Fitting a nanobody to a LAMTOR4 homolog

Where oily side chains lie among polar and charged ones, a binder must cover the former without leaving the latter short of partners. That is the problem posed by this site on the Ragulator complex protein LAMTOR4 homolog from Dictyostelia, which spans a helix, strands and loops. All structures here are computed, and every effect on binding is a prediction rather than a measurement.

The target sequence, possibly a single domain: MSAPDILKDFKGSLTIEQDGSISSASGILQESFYNNKEFASTIISMLHDVNKITSSNNQEFKRMTVSFSEQTFIVTAIGTKIYVVVQ

The starting nanobody: QVQLVESGGGLVQAGGSLRLSCAASGSILDALSVGWYRQAPGKQRELVAAIFLNRGPDYADSVKGRFTLSRDNAKNTVYLQMNSLKPEDTAVYYCNVWLRTQYWGQGTQVTVSS

A model of the two together, with the target as the first chain:
Amino acid sequence: MSAPDILKDFKGSLTIEQDGSISSASGILQESFYNNKEFASTIISMLHDVNKITSSNNQEFKRMTVSFSEQTFIVTAIGTKIYVVVQ
Amino acid sequence: QVQLVESGGGLVQAGGSLRLSCAASGSILDALSVGWYRQAPGKQRELVAAIFLNRGPDYADSVKGRFTLSRDNAKNTVYLQMNSLKPEDTAVYYCNVWLRTQYWGQGTQVTVSS
């Protein structure tokens, strides 16, 4: 299984490069609030803080899920790219 | 603020080996990413190998099976073992560490002669 399971049946997706730039956006994440560097920087900052919790245990990051009343954001990493999807 | 000092570069014949080291002046335990990039003359800087979010390492296709990225958290040091070197591996190699911001070493030259 080579493709990430989390990309299936989602409302939108966003790919963030290591330099913070957005290389791909689809669905509702194409809107200017999401498809911009400020949103990407926020995601990166959250990942940095999450990594700080787990780095002393040398654990591999798998996925971060942030749920709101109407939307769920799922953040994962493959290689050096960050993938954000919305359910 | 972290400073990165690379060492281990130099001139080597094709088929040879080198080990690059990147010593950090502070803790890199919390780094989002540690890795190596390279830039050959007239080319864009490219990823060689990285550990991102404690996943990987991931390698460029051109170096898979020949290069090995490792880290020693106690020494705040990142290593790149380069085996079976080819002339196309000739480049300046840069250490990269992503803490709150990205830190880069000044680079170390690797030259592989035929």
């Amino acid at each position: 299984m080579s493709a990430p399971d989390i990309l299936k049946d989602f409302k939108g997706s966003l790919t963030i490069e290591q330099d913070g730039s957005i290389s791909s956006a689809s669905g509702i994440l194409q809107e200017s609030f999401y498809n911009n560097k400020e949103f990407a920087s926020t995601i990166i900052s959250m990942l940095h803080d999450v990594n700080k919790i787990t780095s002393s245990n040398n654990q591999e990051f798998k996925r971060m899920t942030v749920s709101f009343s109407e939307q769920t954001f799922i953040v994962t990493a493959i290689g050096t790219k960050i993938y954000v999807v919305v359910q | 603020q972290v400073q990165l000092v690379e060492s281990g570069g130099g001139l080597v014949q094709a088929g040879g080996s080198l080990r690059l080291s990147c010593a950090a002046s502070g803790s890199i335990l919390d780094a989002l990413s540690v890795g190596w990039y390279r830039q050959a003359p007239g080319k864009q800087r490219e990823l060689v190998a990285a550990i991102f979010l404690n996943r990987g390492p991931d390698y460029a296709d051109s170096v898979k099976g020949r290069f090995t990225l490792s880290r020693d958290n106690a020494k705040n040091t990142v290593y790149l073992q380069m085996n079976s070197l080819k002339p196309e591996d000739t480049a300046v190699y840069y250490c990269n560490v992503w803490l709150r911001t990205q830190y880069w070493g000044q680079g170390t030259q690797v030259t592989v002669s035929s």

Numbering runs sequentially along each chain, not by an antibody scheme. Swaps are always in the binder, and each trial is built on and compared with the best design so far.

The first trial changes phenylalanine 52 to leucine in CDR2 and tryptophan 98 to leucine in CDR3. Phe52 rests on the target's Ala77, Thr80 and Ile82, and Trp98 on its Gln18 and Ile44. The result is a better predicted binder, and both swaps stay. Leu52 keeps the old contacts and adds target Gln18 and Lys81, while Leu98 holds Ile44. Smaller side chains may let the surfaces settle together, though the credit cannot be divided.

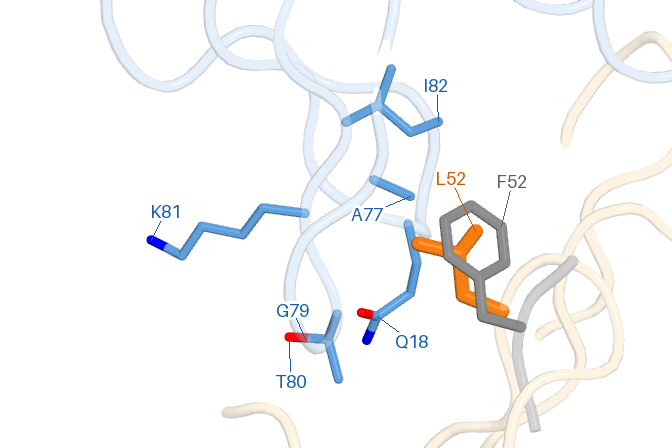
Phenylalanine 52 to leucine near Ala77, Thr80 and Ile82, with the old side chain gray, the new one orange and target residues blue. Each close-up shows one of several predicted models, with close polar atoms joined by dashes; only those that persist from model to model count as bonds in the text.

Next comes leucine 52 to lysine, in that patch between the target's Gln18 and Ile82. The calculation strongly disfavors it and finds no reliable placement for the binder. Burying a charge against Ala77 and Ile82, close to target Lys81, is probably costly.

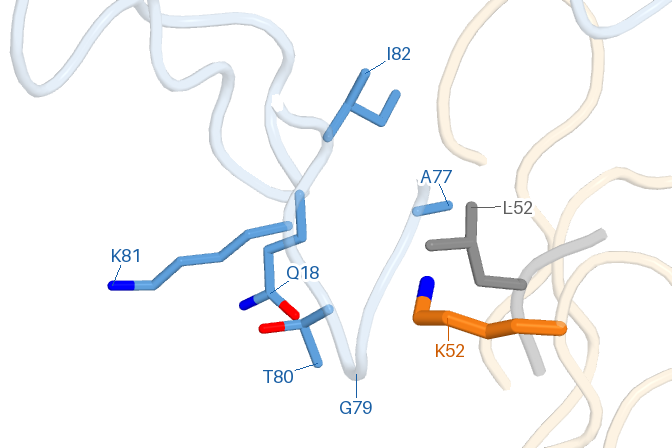
Leucine 52 to lysine near target Ala77, Lys81 and Ile82.

Swapping leucine 52 to tyrosine puts a ring into the same patch. This is a poorer predicted binder. Tyr52 touches only target Gly79 and Thr80, suggesting that it is too bulky to sit down against Ile82.

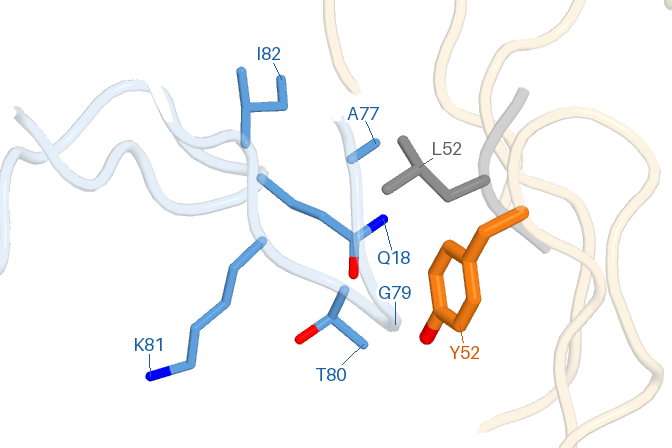
Leucine 52 to tyrosine near target Gly79, Thr80 and Ile82.

Leucine 52 to isoleucine is then paired with arginine 100 to lysine. Arg100, in CDR3, lies on the target helix, hydrogen-bonding to Ser45, leaning on His48 and forming a salt bridge with Asp49. Predicted binding is far poorer, with no trustworthy complex to inspect. Both swaps preserve chemical class, so shape may matter at either position.

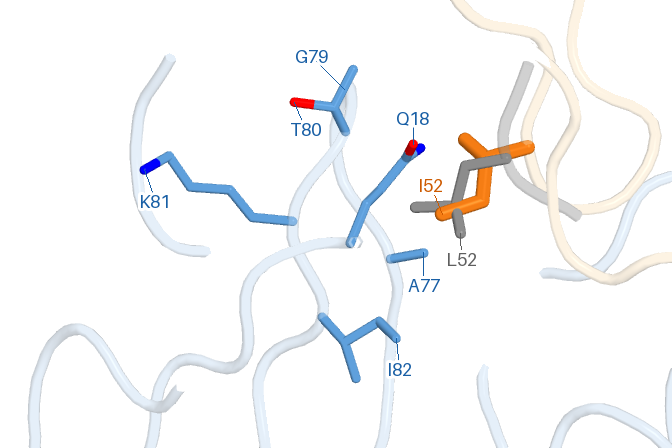
Leucine 52 to isoleucine near target Ala77, Thr80 and Ile82.

The following trial changes arginine 100 to tyrosine, at the same trio of helix residues. The swap is disfavored by the calculation. Tyr100 touches all three and hydrogen-bonds to His48 and Asp49, but a neutral ring cannot make the salt bridge, which likely accounts for the loss.

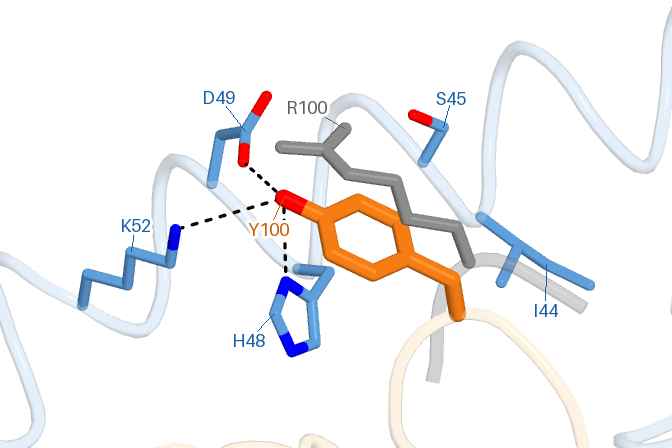
Arginine 100 to tyrosine near target Ser45, His48 and Asp49.

Leucine 99 to glutamine and arginine 100 to methionine alter neighbors that both lie against target His48. Together they give a poorer predicted binder. Gln99 only grazes the helix, and Met100 lies on Ser45 and His48 without engaging Asp49. Weaker packing and lost polar bonds could each contribute.

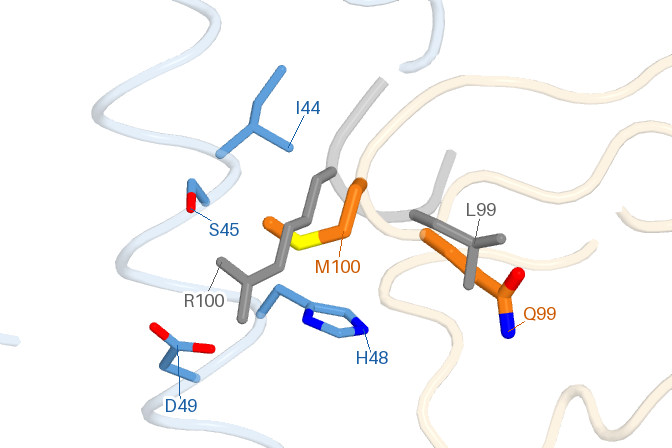
Leucine 99 to glutamine and arginine 100 to methionine near target His48 and Asp49.

Now leucine 52 to isoleucine is tried alone, in the patch around target Ala77 and Ile82. The calculation disfavors it. Ile52 retains Thr80 and Ile82 but loses Gln18, Ala77 and Lys81, perhaps because it branches too near the backbone. The drop is smaller than in the earlier pair, implying that Lys100 did harm there despite keeping the charge.

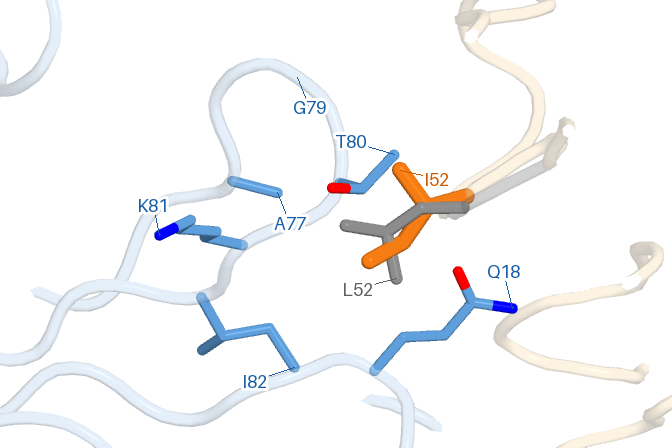
Leucine 52 to isoleucine near target Gln18, Ala77 and Ile82.

Serine 33 to arginine, in CDR1, comes with glutamine 102 to serine, in CDR3. Ser33 brushes target Gln18, while Gln102 lies against target Asp19 and hydrogen-bonds to its backbone. The pair is heavily disfavored by the calculation, and the binder's position becomes uncertain. Arginine may crowd Gln18, but the swaps are not separated.

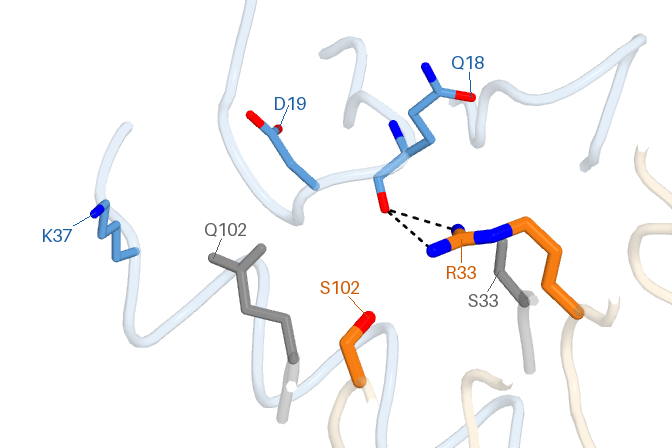
Serine 33 to arginine and glutamine 102 to serine near target Gln18 and Asp19.

Another trial combines leucine 32 to phenylalanine with alanine 50 to histidine. Leu32, in CDR1, covers the target's Ile44 and Leu47, and Ala50, in CDR2, touches its Gln18. This makes a much poorer predicted binder, without a dependable structure. Either ring could overfill a close-fitting spot.

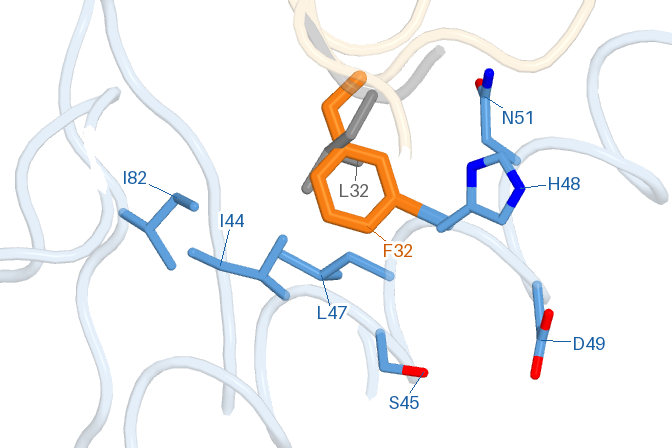
Leucine 32 to phenylalanine near target Ile44, Leu47 and His48.

Aspartate 30 to tryptophan and leucine 32 to asparagine replace the residues facing the target's Lys52 and its Ile44 and Leu47, respectively. The calculation sharply disfavors them and cannot place the binder convincingly. Removing an acid beside a lysine and putting an amide on an oily surface are both plausible causes.

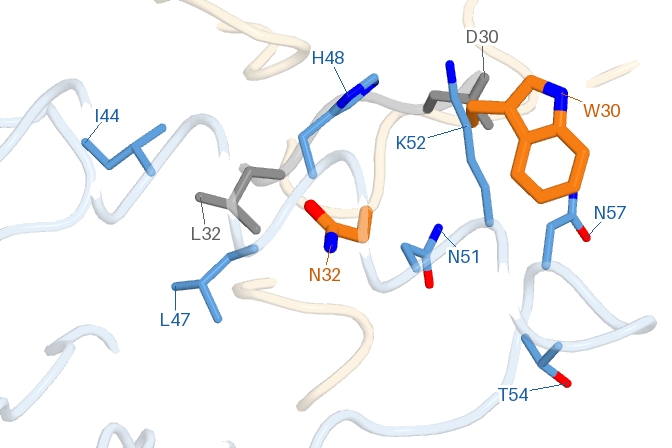
Aspartate 30 to tryptophan and leucine 32 to asparagine near target Ile44, Leu47 and Lys52.

Alanine 50 to threonine, beside target Gln18, accompanies leucine 98 to tryptophan, over target Ile44. Predicted binding is essentially unchanged, and neither is kept. Thr50 hydrogen-bonds to Gln18, and Trp98 spreads across Gln18, Ile44 and Ile82. Meanwhile binder Leu32 loses Ile44 and binder Leu52 loses Ile82, so gains and losses may cancel.

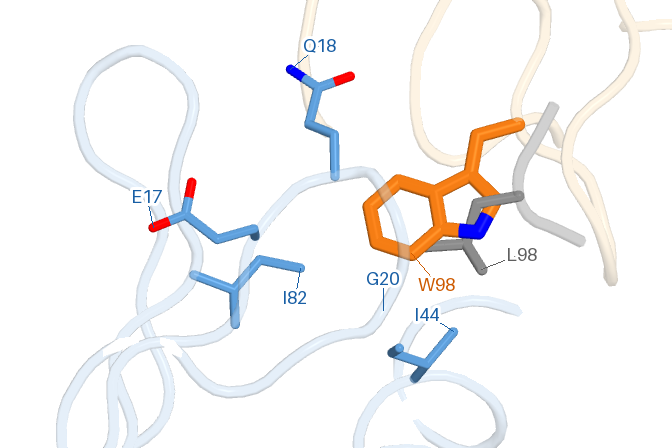
Leucine 98 to tryptophan near target Gln18, Ile44 and Ile82.

Then come leucine 29 to serine and aspartate 58 to glutamate. Leu29, in CDR1, has no lasting contact, while Asp58, in CDR2, touches target Thr80. The calculation favors the pair, which is carried forward. Ser29 remains free of the target, Glu58 reaches both Gly79 and Thr80, and binder Arg55 gains a hydrogen bond to the backbone of target Ala77. The longer acid may fit this loop better, although shedding an exposed leucine could also help.

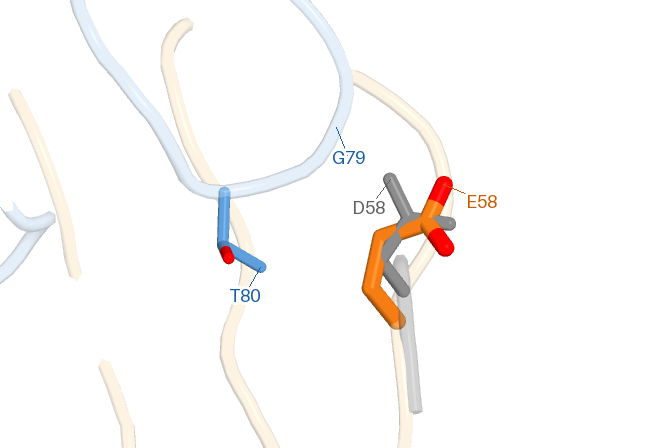
Aspartate 58 to glutamate near target Gly79 and Thr80.

Alanine 50 to leucine enlarges the side chain at target Gln18, while arginine 100 to serine shortens the one at target Ser45, His48 and Asp49. A poorer predicted binder results. Leu50 adds target Thr80, but binder Tyr37 loses its hydrogen bond to Gln18, and Ser100 scarcely reaches the helix. Crowding and the missing salt bridge may both count.

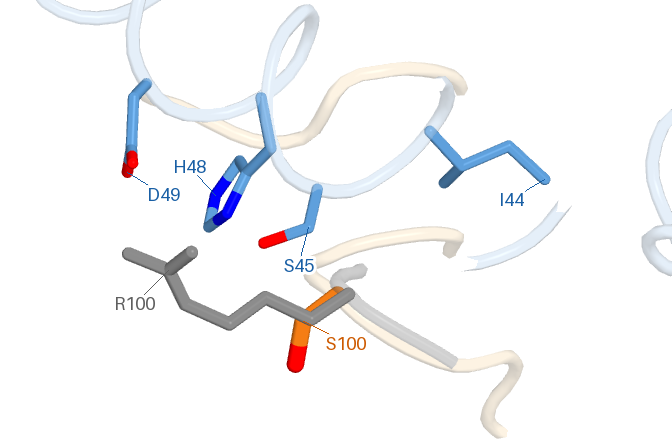
Arginine 100 to serine near target Ser45, His48 and Asp49.

Glutamine 102 to threonine changes a residue that now touches target Asp19 without a hydrogen bond. This is a better predicted binder and becomes the best design so far. Thr102 hydrogen-bonds to the Asp19 backbone, and its short side chain probably holds that geometry more steadily.

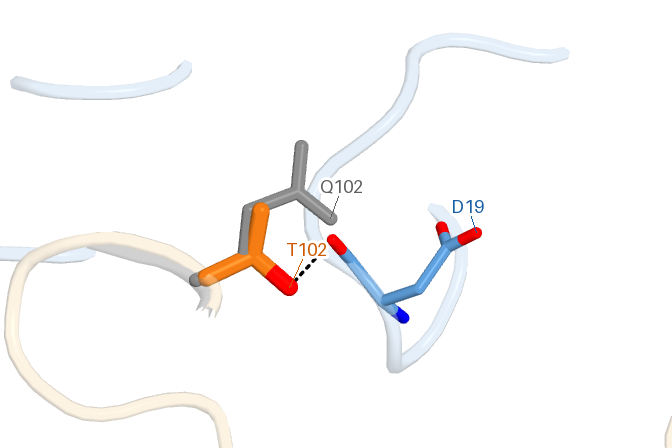
Glutamine 102 to threonine beside target Asp19.

With leucine 32 to arginine, the swap falls where the binder covers target Ile44, Leu47 and Asn51. The calculation disfavors it. Arg32 keeps Ile44 and meets His48 but leaves Leu47 and Asn51, and binder Asp30 loses its hold on the helix. A long, charged side chain seems a poor substitute for compact hydrophobic packing.

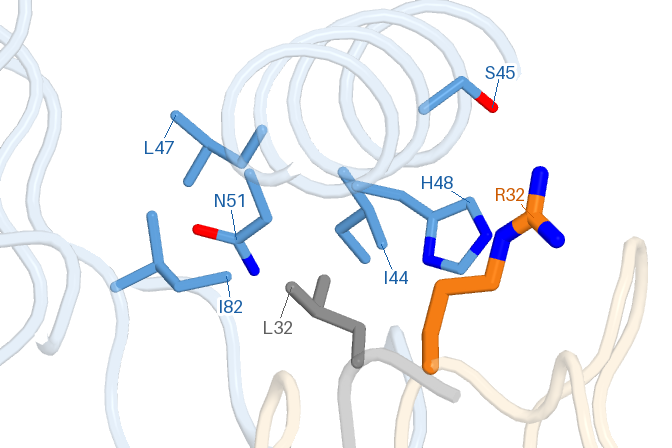
Leucine 32 to arginine near target Ile44, Leu47, His48 and Asn51.

Alanine 31 to leucine and valine 34 to histidine change CDR1 residues that only skim target Asn51 and Gln18, respectively. The design is a poorer predicted binder. Leu31 gains a backbone hydrogen bond to Asn51 and His34 remains marginal, so the contacts do not explain the loss.

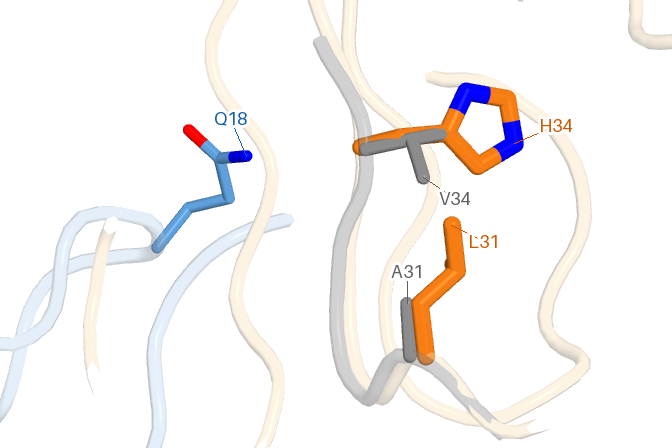
Alanine 31 to leucine and valine 34 to histidine near target Gln18.

The best design overall carries Ser29, Leu52, Glu58, Leu98 and Thr102. It is a far better predicted binder than the start, though its modelled interface is only moderately certain.

Its sequence: QVQLVESGGGLVQAGGSLRLSCAASGSISDALSVGWYRQAPGKQRELVAAILLNRGPEYADSVKGRFTLSRDNAKNTVYLQMNSLKPEDTAVYYCNVLLRTTYWGQGTQVTVSS

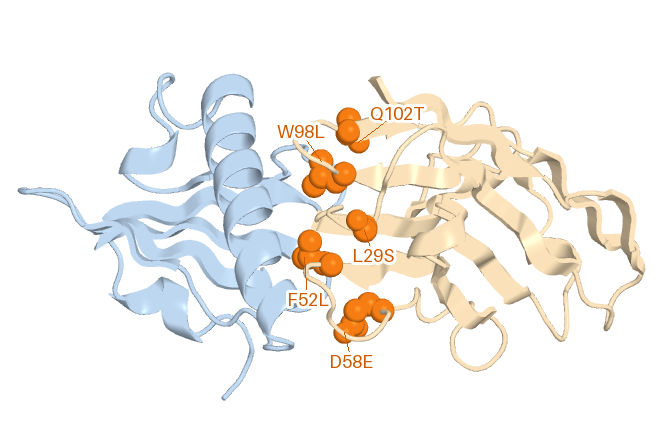
The final complex, with the target pale blue, the binder pale orange and side chains that differ from the start as orange spheres.

For this target, the predictions favor compact hydrophobic side chains framed by well-placed polar ones. They prefer leucine at binder position 52, against the target's Thr80, Lys81 and Ile82, and at position 32, against its Ile44 and Leu47. They favor arginine at 100 for target Ser45 and Asp49, and threonine at 102 for the Asp19 backbone. Leu98 and Glu58 suit the model, but each arrived with another swap. The modelled interface also uses binder Asp30 and Arg55 for salt bridges to target Lys52 and Glu60, and binder Ser33 and Tyr37 for hydrogen bonds to Gln18. The predictions argue against positive charge at 32 or 52, a ring or early branching at 52, replacing Arg100 and, less certainly, bulky side chains at 33 or 50 beside target Gln18.